Interviewer: The target is a bacterial type II toxin-antitoxin system RelE/ParE family toxin.

Target sequence: MHKYTVRIADSVVKKLSKLPTDVENKIVISIESLIHNPRPHGCKKLKARDGYRVRVGDYRIIYQIIDNILTVLVLDIGHRKDIYQ

Starting nanobody, numbered sequentially: QVQLVQSGGGLVQAGGSLRLSCAASVRKFLLSIMGWYRQAPGKQRELVADILFSGSAYYADSGKGRFTISRDNAKNTVYLQMNRLKPEDTAVYYCHADMAALGEPDAWGQGTQVTVSS

Predicted complex (target, then binder):
Amino acid sequence: MHKYTVRIADSVVKKLSKLPTDVENKIVISIESLIHNPRPHGCKKLKARDGYRVRVGDYRIIYQIIDNILTVLVLDIGHRKDIYQ
Amino acid sequence: QVQLVQSGGGLVQAGGSLRLSCAASVRKFLLSIMGWYRQAPGKQRELVADILFSGSAYYADSGKGRFTISRDNAKNTVYLQMNRLKPEDTAVYYCHADMAALGEPDAWGQGTQVTVSS
């Protein structure tokens, strides 16, 4: 199984630092799991933009997969009411 | 700039144990891969172990079965428990943070000498 490199947008790092610690921890664990499997069960291809999403509680992680360089780009996180497919 | 502060190390008899600690100065290490490297005189620096935020760990063959890496995320601290030490484990041990996910250069601790006498 190929391992992916994860890259995280600066805006996402900032958003993570503002979350409650328990939520932040769950999101971080979900992001790091993409190192081993960028298309886990429950991921969905986005409808209106390029990329994928995975759910962590009431939050969504928005990311892209660049398979030819084995890279996952984490582009956004947010509450499910603030992020669309 | 990220700072990694190491503690532990020292002189120990073969068969003994030591615990190394490494504290990170800032919480933005949440997606850093933390770990330990070592460098013996005349040799290249080599990976000993690393650990993800979740606690998933990897061990190099040289310490597998004898060394345990662990992480206290509340304290931003990583530990290396080294058991059944051998003279071959004598080296300077360096804490390391892989900051690639954050687009930042890797961070290294100051190093601590571990000496295992026969």
């Amino acid at each position: 199984m190929h391992k992916y490199t994860v890259r995280i947008a600066d805006s996402v790092v900032k958003k993570l630092s503002k979350l409650p610690t328990d939520v932040e921890n769950k999101i971080v664990i979900s992001i790091e799991s993409l190192i081993h499997n960028p298309r886990p069960h429950g991921c969905k291809k986005l409808k209106a933009r390029d990329g994928y999403r995975v759910r962590v509680g009431d939050y969504r992680i928005i990311y892209q997969i660049i398979d030819n360089i084995l890279t996952v780009l984490v582009l956004d996180i947010g509450h499910r009411k603030d992020i669309y497919q | 700039q990220v700072q990694l502060v190491q503690s532990g190390g020292g002189l120990v008899q073969a068969g003994g144990s030591l615990r190394l600690s490494c504290a990170a100065s800032v919480r933005k290490f949440l997606l850093s891969i933390m770990g330990w490297y070592r460098q013996a005189p005349g040799k290249q620096r080599e990976l000993v172990a690393d650990i993800l935020f979740s606690g998933s760990a990897y061990y190099a063959d040289s310490g597998k079965g004898r060394f345990t890496i662990s992480r206290d995320n509340a304290k931003n601290t990583v530990y290396l428990q080294m058991n059944r030490l051998k003279p071959e484990d004598t080296a300077v041990y360096y804490c390391h943070a892989d900051m690639a996910a954050l687009g930042e250069p890797d961070a290294w601790g100051q190093g601590t000498q571990v000496t295992v006498s026969s």

Designer: All structures and outcomes here are a model's predictions, plausible but unverified by measurement.

Interviewer: Can Ser54 to Tyr, in the binder's CDR2, be regarded as beneficial for engaging the target?

Designer: Yes, the predicted gain is large. Serine touches target Ile29 and hydrogen-bonds to Glu32. Tyrosine keeps the Ile29 contact and the backbone bond to Glu32, and its longer reach lets it pack and hydrogen-bond with target Asn25, which probably helps. Binder Lys28 also gains bonds to target Ser17 and Glu24. This becomes the baseline, which changes only when a variant beats it.

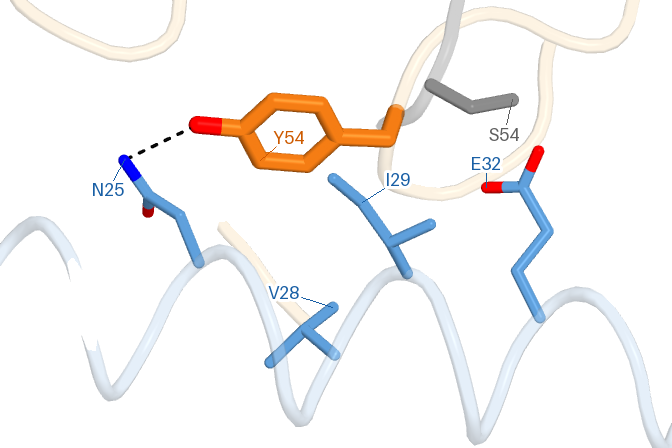
Ser54 to Tyr near target Asn25, Ile29 and Glu32, with the old side chain gray, the new orange and target residues blue. Dashes in these pictures mark polar contacts in a single prediction; the text follows the consensus of the predictions, so the two can differ.

Interviewer: Is binding lost with Ala101 to Ile, in CDR3?

Designer: Yes, predicted binding declines sharply. Alanine sits against the target strand at Val6 and Ile8, pairing backbones with Ile8. With isoleucine, the model cannot place the binder reliably. The branched side chain may not fit the loop as currently arranged.

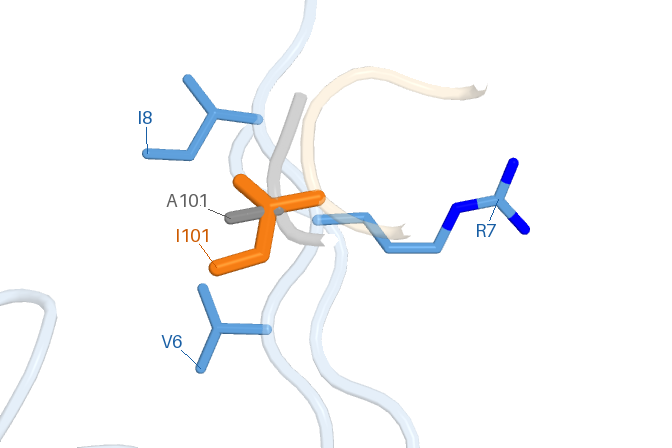
Ala101 to Ile beside target Val6, Arg7 and Ile8.

Interviewer: How do Leu31 to Tyr, Phe53 to Ser and Ser56 to Pro alter recognition?

Designer: Predicted recognition worsens greatly. In CDR1, Tyr31 trades target Val13 for Leu16 and Glu24. Ser53 bonds to target Glu32 but gives up the ring's packing on Val28 and Ile35. Proline, lacking a hydroxyl and a backbone NH, loses Ser56's bonds to target Glu32 and His36. Any of these could contribute.

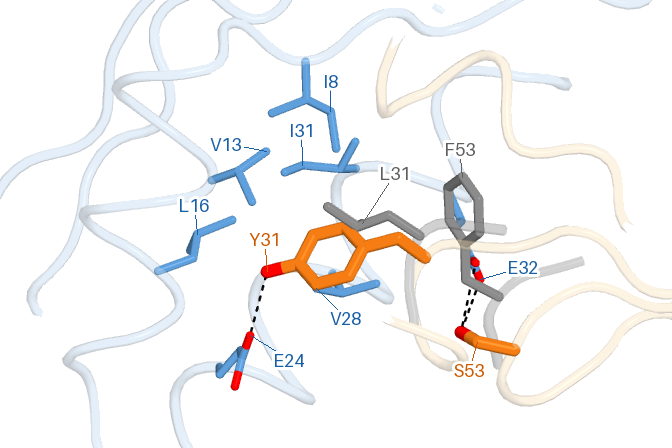
Leu31 to Tyr and Phe53 to Ser near target Ile8, Glu24, Val28 and Glu32.

Interviewer: Are Phe53 to Asn, Tyr54 to Pro and Leu102 to Glu beneficial?

Designer: No, they are predicted to be highly detrimental, and no dependable complex emerges. They remove both CDR2 rings from the target helix bearing Val28 and Ile29, and put a charge where leucine touches target Val13. Lost hydrophobic contact is a plausible cause.

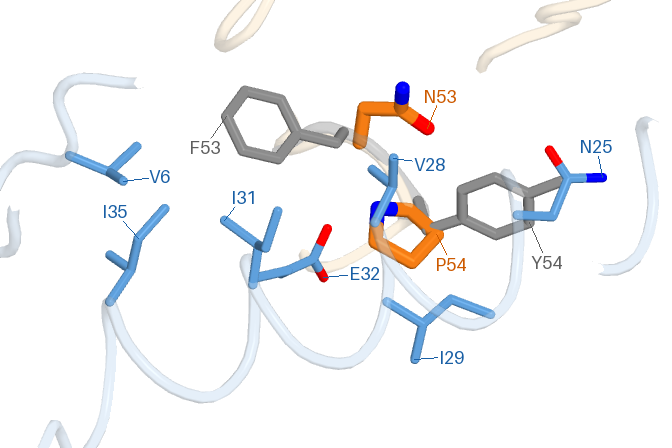
Phe53 to Asn and Tyr54 to Pro, overlaid on the baseline pose near target Val28, Ile29 and Glu32.

Interviewer: Is binding lost with Leu102 to Asp alone?

Designer: Yes, it falls steeply in the prediction, again without a trustworthy placement. A short, charged side chain is probably a poor substitute for leucine against the target's nonpolar Val13.

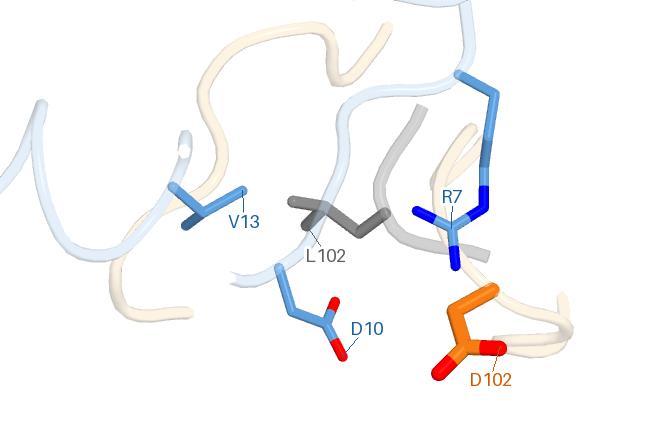
Leu102 to Asp, overlaid on the baseline pose near target Arg7, Asp10 and Val13.

Interviewer: How do Leu30 to Lys, Met99 to Ser, Ala100 to Leu and Ala101 to Ile affect recognition?

Designer: Predicted recognition improves, and all four enter the baseline. Leu30 rests on target Glu24 and Val28, whereas lysine forms a salt bridge with Glu24 and a hydrogen bond to Asn25. Ser99 gains a backbone bond to target Arg7. Leu100, replacing an alanine that only grazes the strand, takes over the pairing with target Ile8, while Ile101 moves to Val13. That shift may explain why isoleucine now fits. Binder Arg27 and Asp98 also gain salt bridges to target Asp10 and Arg7, respectively.

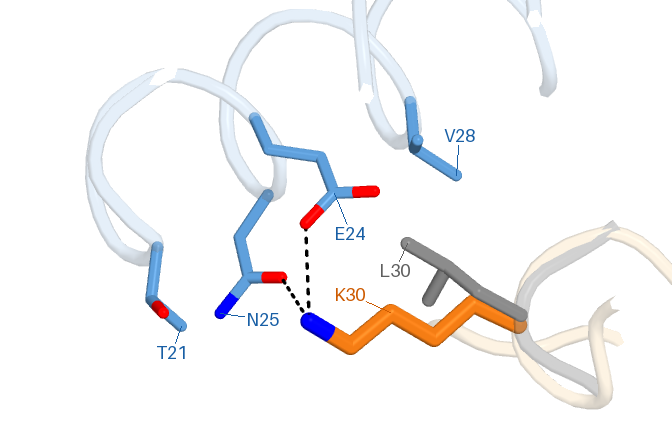
Leu30 to Lys beside target Glu24, Asn25 and Val28.

Interviewer: Do Arg27 to Gln, Asp50 to Ser, Tyr58 to Leu and Leu100 to Tyr benefit engagement?

Designer: No, the model finds them strongly detrimental. Ser50 and Leu58 still reach the target's N-terminus, and Tyr100 still pairs with target Ile8, though its packing shifts to Val6 and Arg7. Neutral Gln27 loses the salt bridge to target Asp10, and binder Lys28 loses its bridge to Glu24, so weaker charge pairing may contribute.

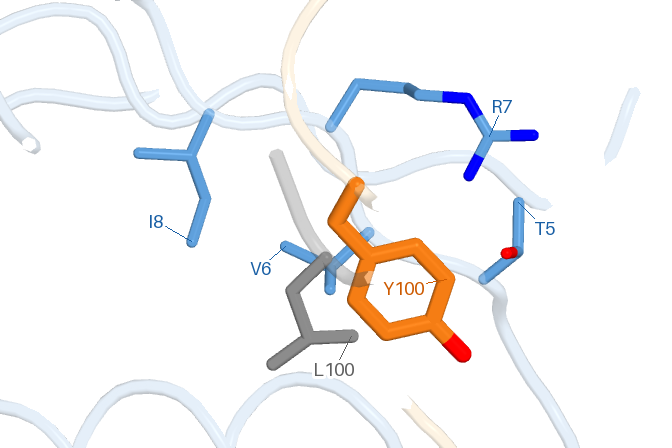
Leu100 to Tyr beside target Val6, Arg7 and Ile8.

Interviewer: Is binding lost with Leu52 to Gly, in CDR2?

Designer: Yes, predicted binding declines. Leucine packs against target His2, Glu32 and Ile35, while glycine only brushes Glu32. Binder Ile33 picks up contacts with Glu32 and Ile35, but apparently cannot make up for the missing side chain.

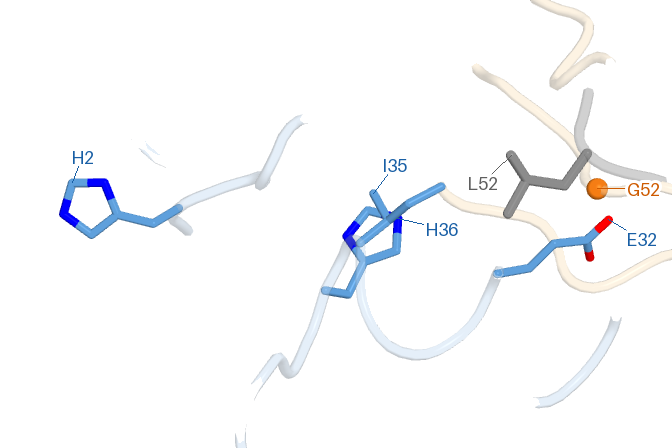
Leu52 to Gly near target His2, Glu32 and Ile35.

Interviewer: How does Lys30 to Asp alter recognition?

Designer: It worsens in the model. The salt bridge to target Glu24 and the hydrogen bond to Asn25 disappear, and aspartate brings a negative charge close to Glu24. Attraction probably turns into repulsion.

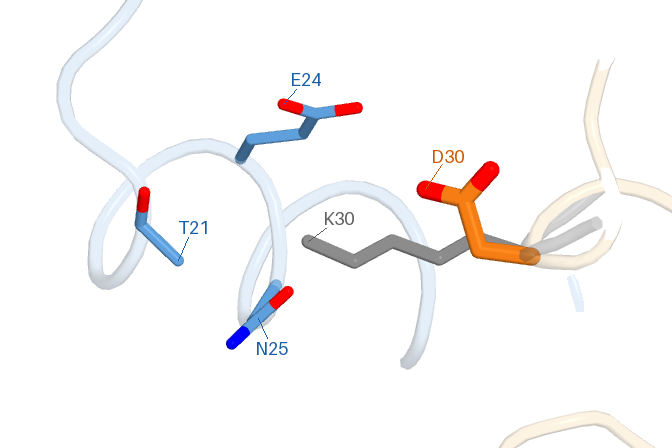
Lys30 to Asp near target Thr21, Glu24 and Asn25.

Interviewer: Can Ile101 to Val be regarded as beneficial?

Designer: No, it is predicted to be detrimental. Both touch target Val13, so the local contacts don't explain it. Elsewhere, binder Arg27 loses target Asp10 and binder Leu31 loses Ile8, suggesting that the smaller side chain changes how the loops sit.

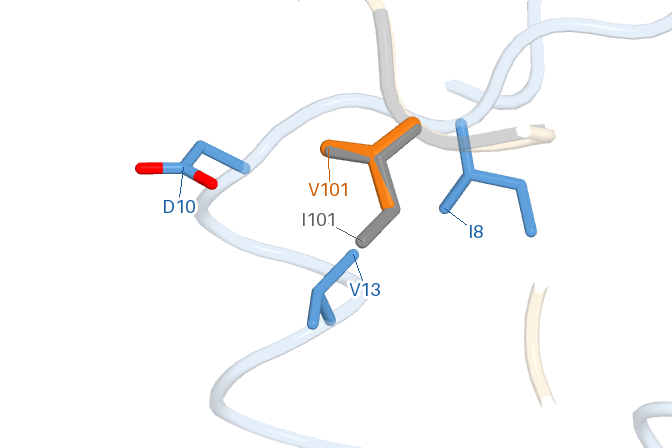
Ile101 to Val near target Ile8, Asp10 and Val13.

Interviewer: Is binding lost with Lys30 to Tyr, Ile33 to Met, Asp50 to Thr and Leu102 to Met?

Designer: Yes, the computed decline is large. Tyr30 hydrogen-bonds to target Glu24 but cannot form a salt bridge. Met33 and Thr50 hold no lasting contact, so Asp50's bond to target His2 is gone. Leu102 now lies on target Arg7 and pairs with Ile8; methionine keeps both and adds Ala9 and Leu73, without rescuing the combination.

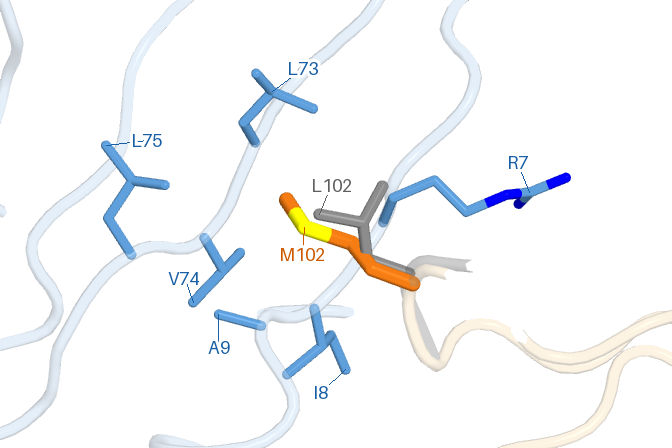
Leu102 to Met beside target Arg7, Ile8, Ala9 and Leu73.

Interviewer: What does Phe53 to Val do to recognition?

Designer: Predicted recognition worsens. The backbone bond to target Glu32 survives, but the packing on Val28 and Glu32 does not. Valine is hydrophobic, yet seems too short to reach the helix surface.

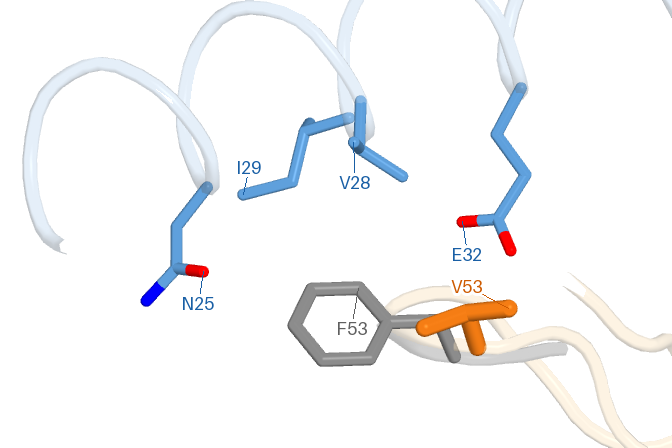
Phe53 to Val near target Val28, Ile29 and Glu32.

Interviewer: Are Lys28 to Ser, Ile33 to Thr, Leu52 to Asn and Leu102 to Met beneficial?

Designer: No, they are expected to be very detrimental. Ser28 loses the salt bridge to target Glu24, and Thr33 loses isoleucine's faint contacts. Asn52 hydrogen-bonds to target Glu32 but leaves His2 and Ile35. Met102 again spreads along the strand, which apparently cannot offset those losses.

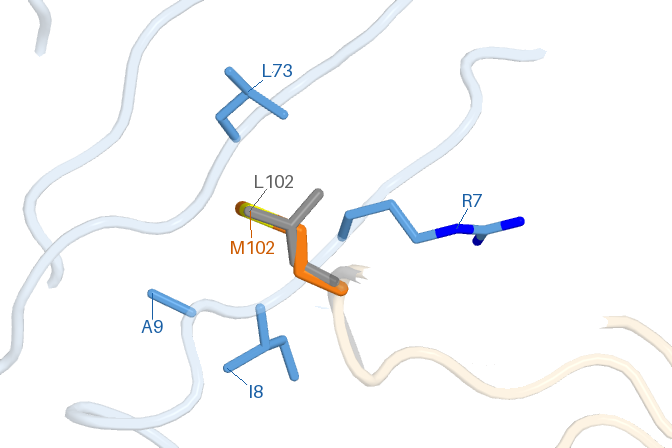
Leu102 to Met among target Arg7, Ile8, Ala9 and Leu73.

Interviewer: Is binding lost with Arg27 to Leu, Tyr58 to Phe and Leu100 to Phe?

Designer: Yes, predicted binding drops heavily. Phe58 still touches target Met1, and Phe100 keeps Ile8 while reaching Glu32 and Ile35. But the salt bridges to target Asp10 and Glu24 from binder positions 27 and 28 vanish again. Both variants that replace Arg27 also put a ring at 100, so these effects cannot be separated.

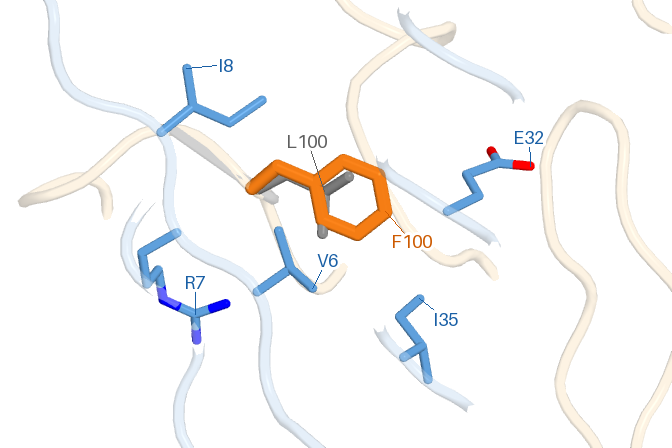
Leu100 to Phe near target Ile8, Glu32 and Ile35.

Interviewer: How do Phe53 to Asn, Tyr54 to Trp, Leu100 to Trp and Leu102 to His alter recognition?

Designer: It worsens greatly in the prediction, leaving no credible arrangement to inspect. Asparagine removes the ring from target Val28, tryptophan adds bulk by Ile29, and both leucines that pair with Ile8 become rigid rings. Lost packing and crowding are both possible.

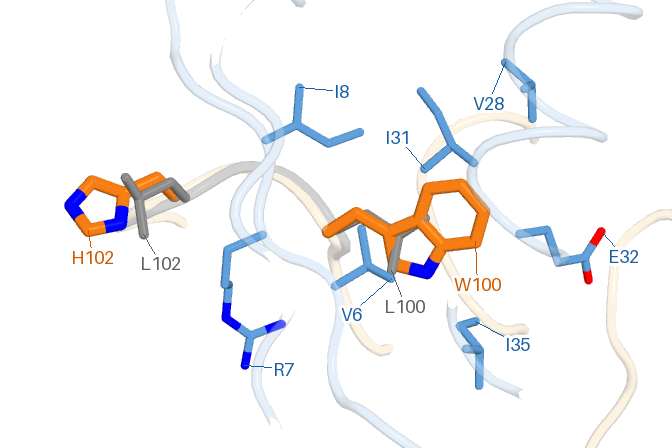
Leu100 to Trp and Leu102 to His, overlaid on the baseline pose near target Val6, Arg7 and Ile8.

Interviewer: Can Leu31 to Ile, Phe53 to Met and Leu100 to Val be regarded as beneficial?

Designer: Yes, they are predicted to be beneficial, and become the baseline. Ile31 keeps target Val13 but releases Ile8 and Val28. Long, flexible Met53 retains phenylalanine's contacts and adds target Ile35. Val100, a shape that suits strands, keeps the Ile8 pairing and adds Val6. Binder Lys28 and Ser56 regain bonds to target Ser17 and Glu32, respectively. The credit belongs to the set.

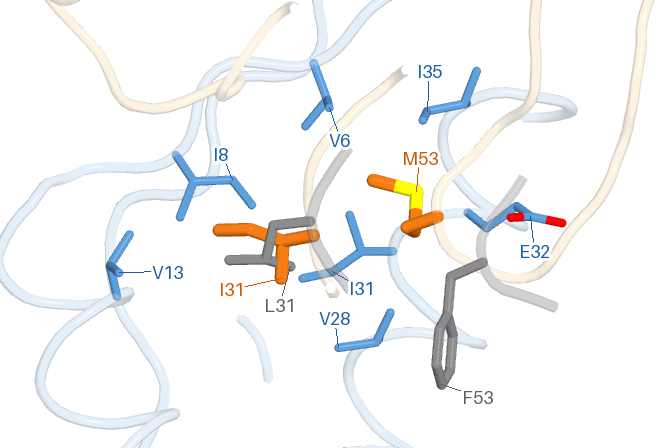
Phe53 to Met and Leu31 to Ile near target Val13, Val28, Glu32 and Ile35.

Interviewer: Is binding lost with Asp50 to His, Leu52 to His, Ile101 to Trp and Leu102 to Glu?

Designer: Yes, predicted binding declines severely, and the model settles on no reliable pose. The histidines replace residues touching target His2, tryptophan may crowd Val13, and glutamate adds a charge where leucine packs on target Arg7 and Leu73. No single cause can be identified.

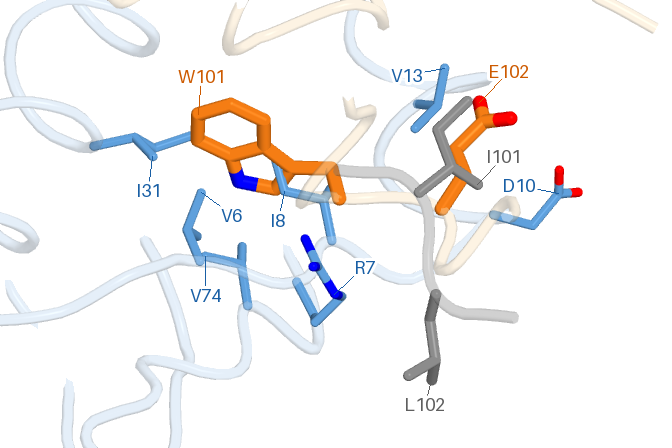
Ile101 to Trp and Leu102 to Glu, overlaid on the baseline pose near target Arg7, Ile8 and Val13.

Interviewer: Which design comes out best?

Designer: The one carrying Lys30, Ile31, Met53, Tyr54, Ser99, Val100 and Ile101. It is predicted to bind far better than the start, with a confidently modelled interface.

Final sequence: QVQLVQSGGGLVQAGGSLRLSCAASVRKFKISIMGWYRQAPGKQRELVADILMYGSAYYADSGKGRFTISRDNAKNTVYLQMNRLKPEDTAVYYCHADSVILGEPDAWGQGTQVTVSS

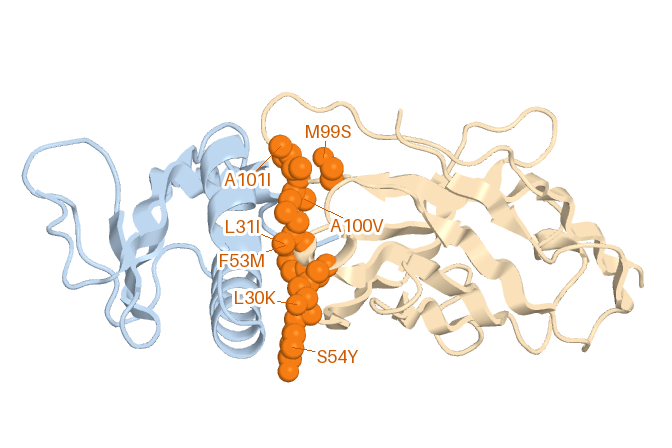
The final complex, with the target pale blue, the binder pale orange and side chains that differ from the start as orange spheres.

Interviewer: What does this target want from a binder?

Designer: The predictions favor CDR3 pairing backbones with target Ile8 through aliphatic residues at 100 and 102, with Ile101 and CDR1's Ile31 covering target Val13. In CDR2, they favor substantial side chains along the target helix from Val28 to Ile35: leucine at 52, methionine or phenylalanine at 53 and tyrosine at 54, with backbone bonds to Glu32.

Around that core, they favor positive residues at 27, 28 and 30 facing target Asp10 and Glu24, Asp98 facing target Arg7, and Asp50 and Tyr58 at the target's N-terminus.

They disfavor acids at 30 or 102 and smaller side chains at 52, 53 or, in the rearranged loop, 101. Aromatic rings at 100 also fare badly, though they only appear alongside other mutations.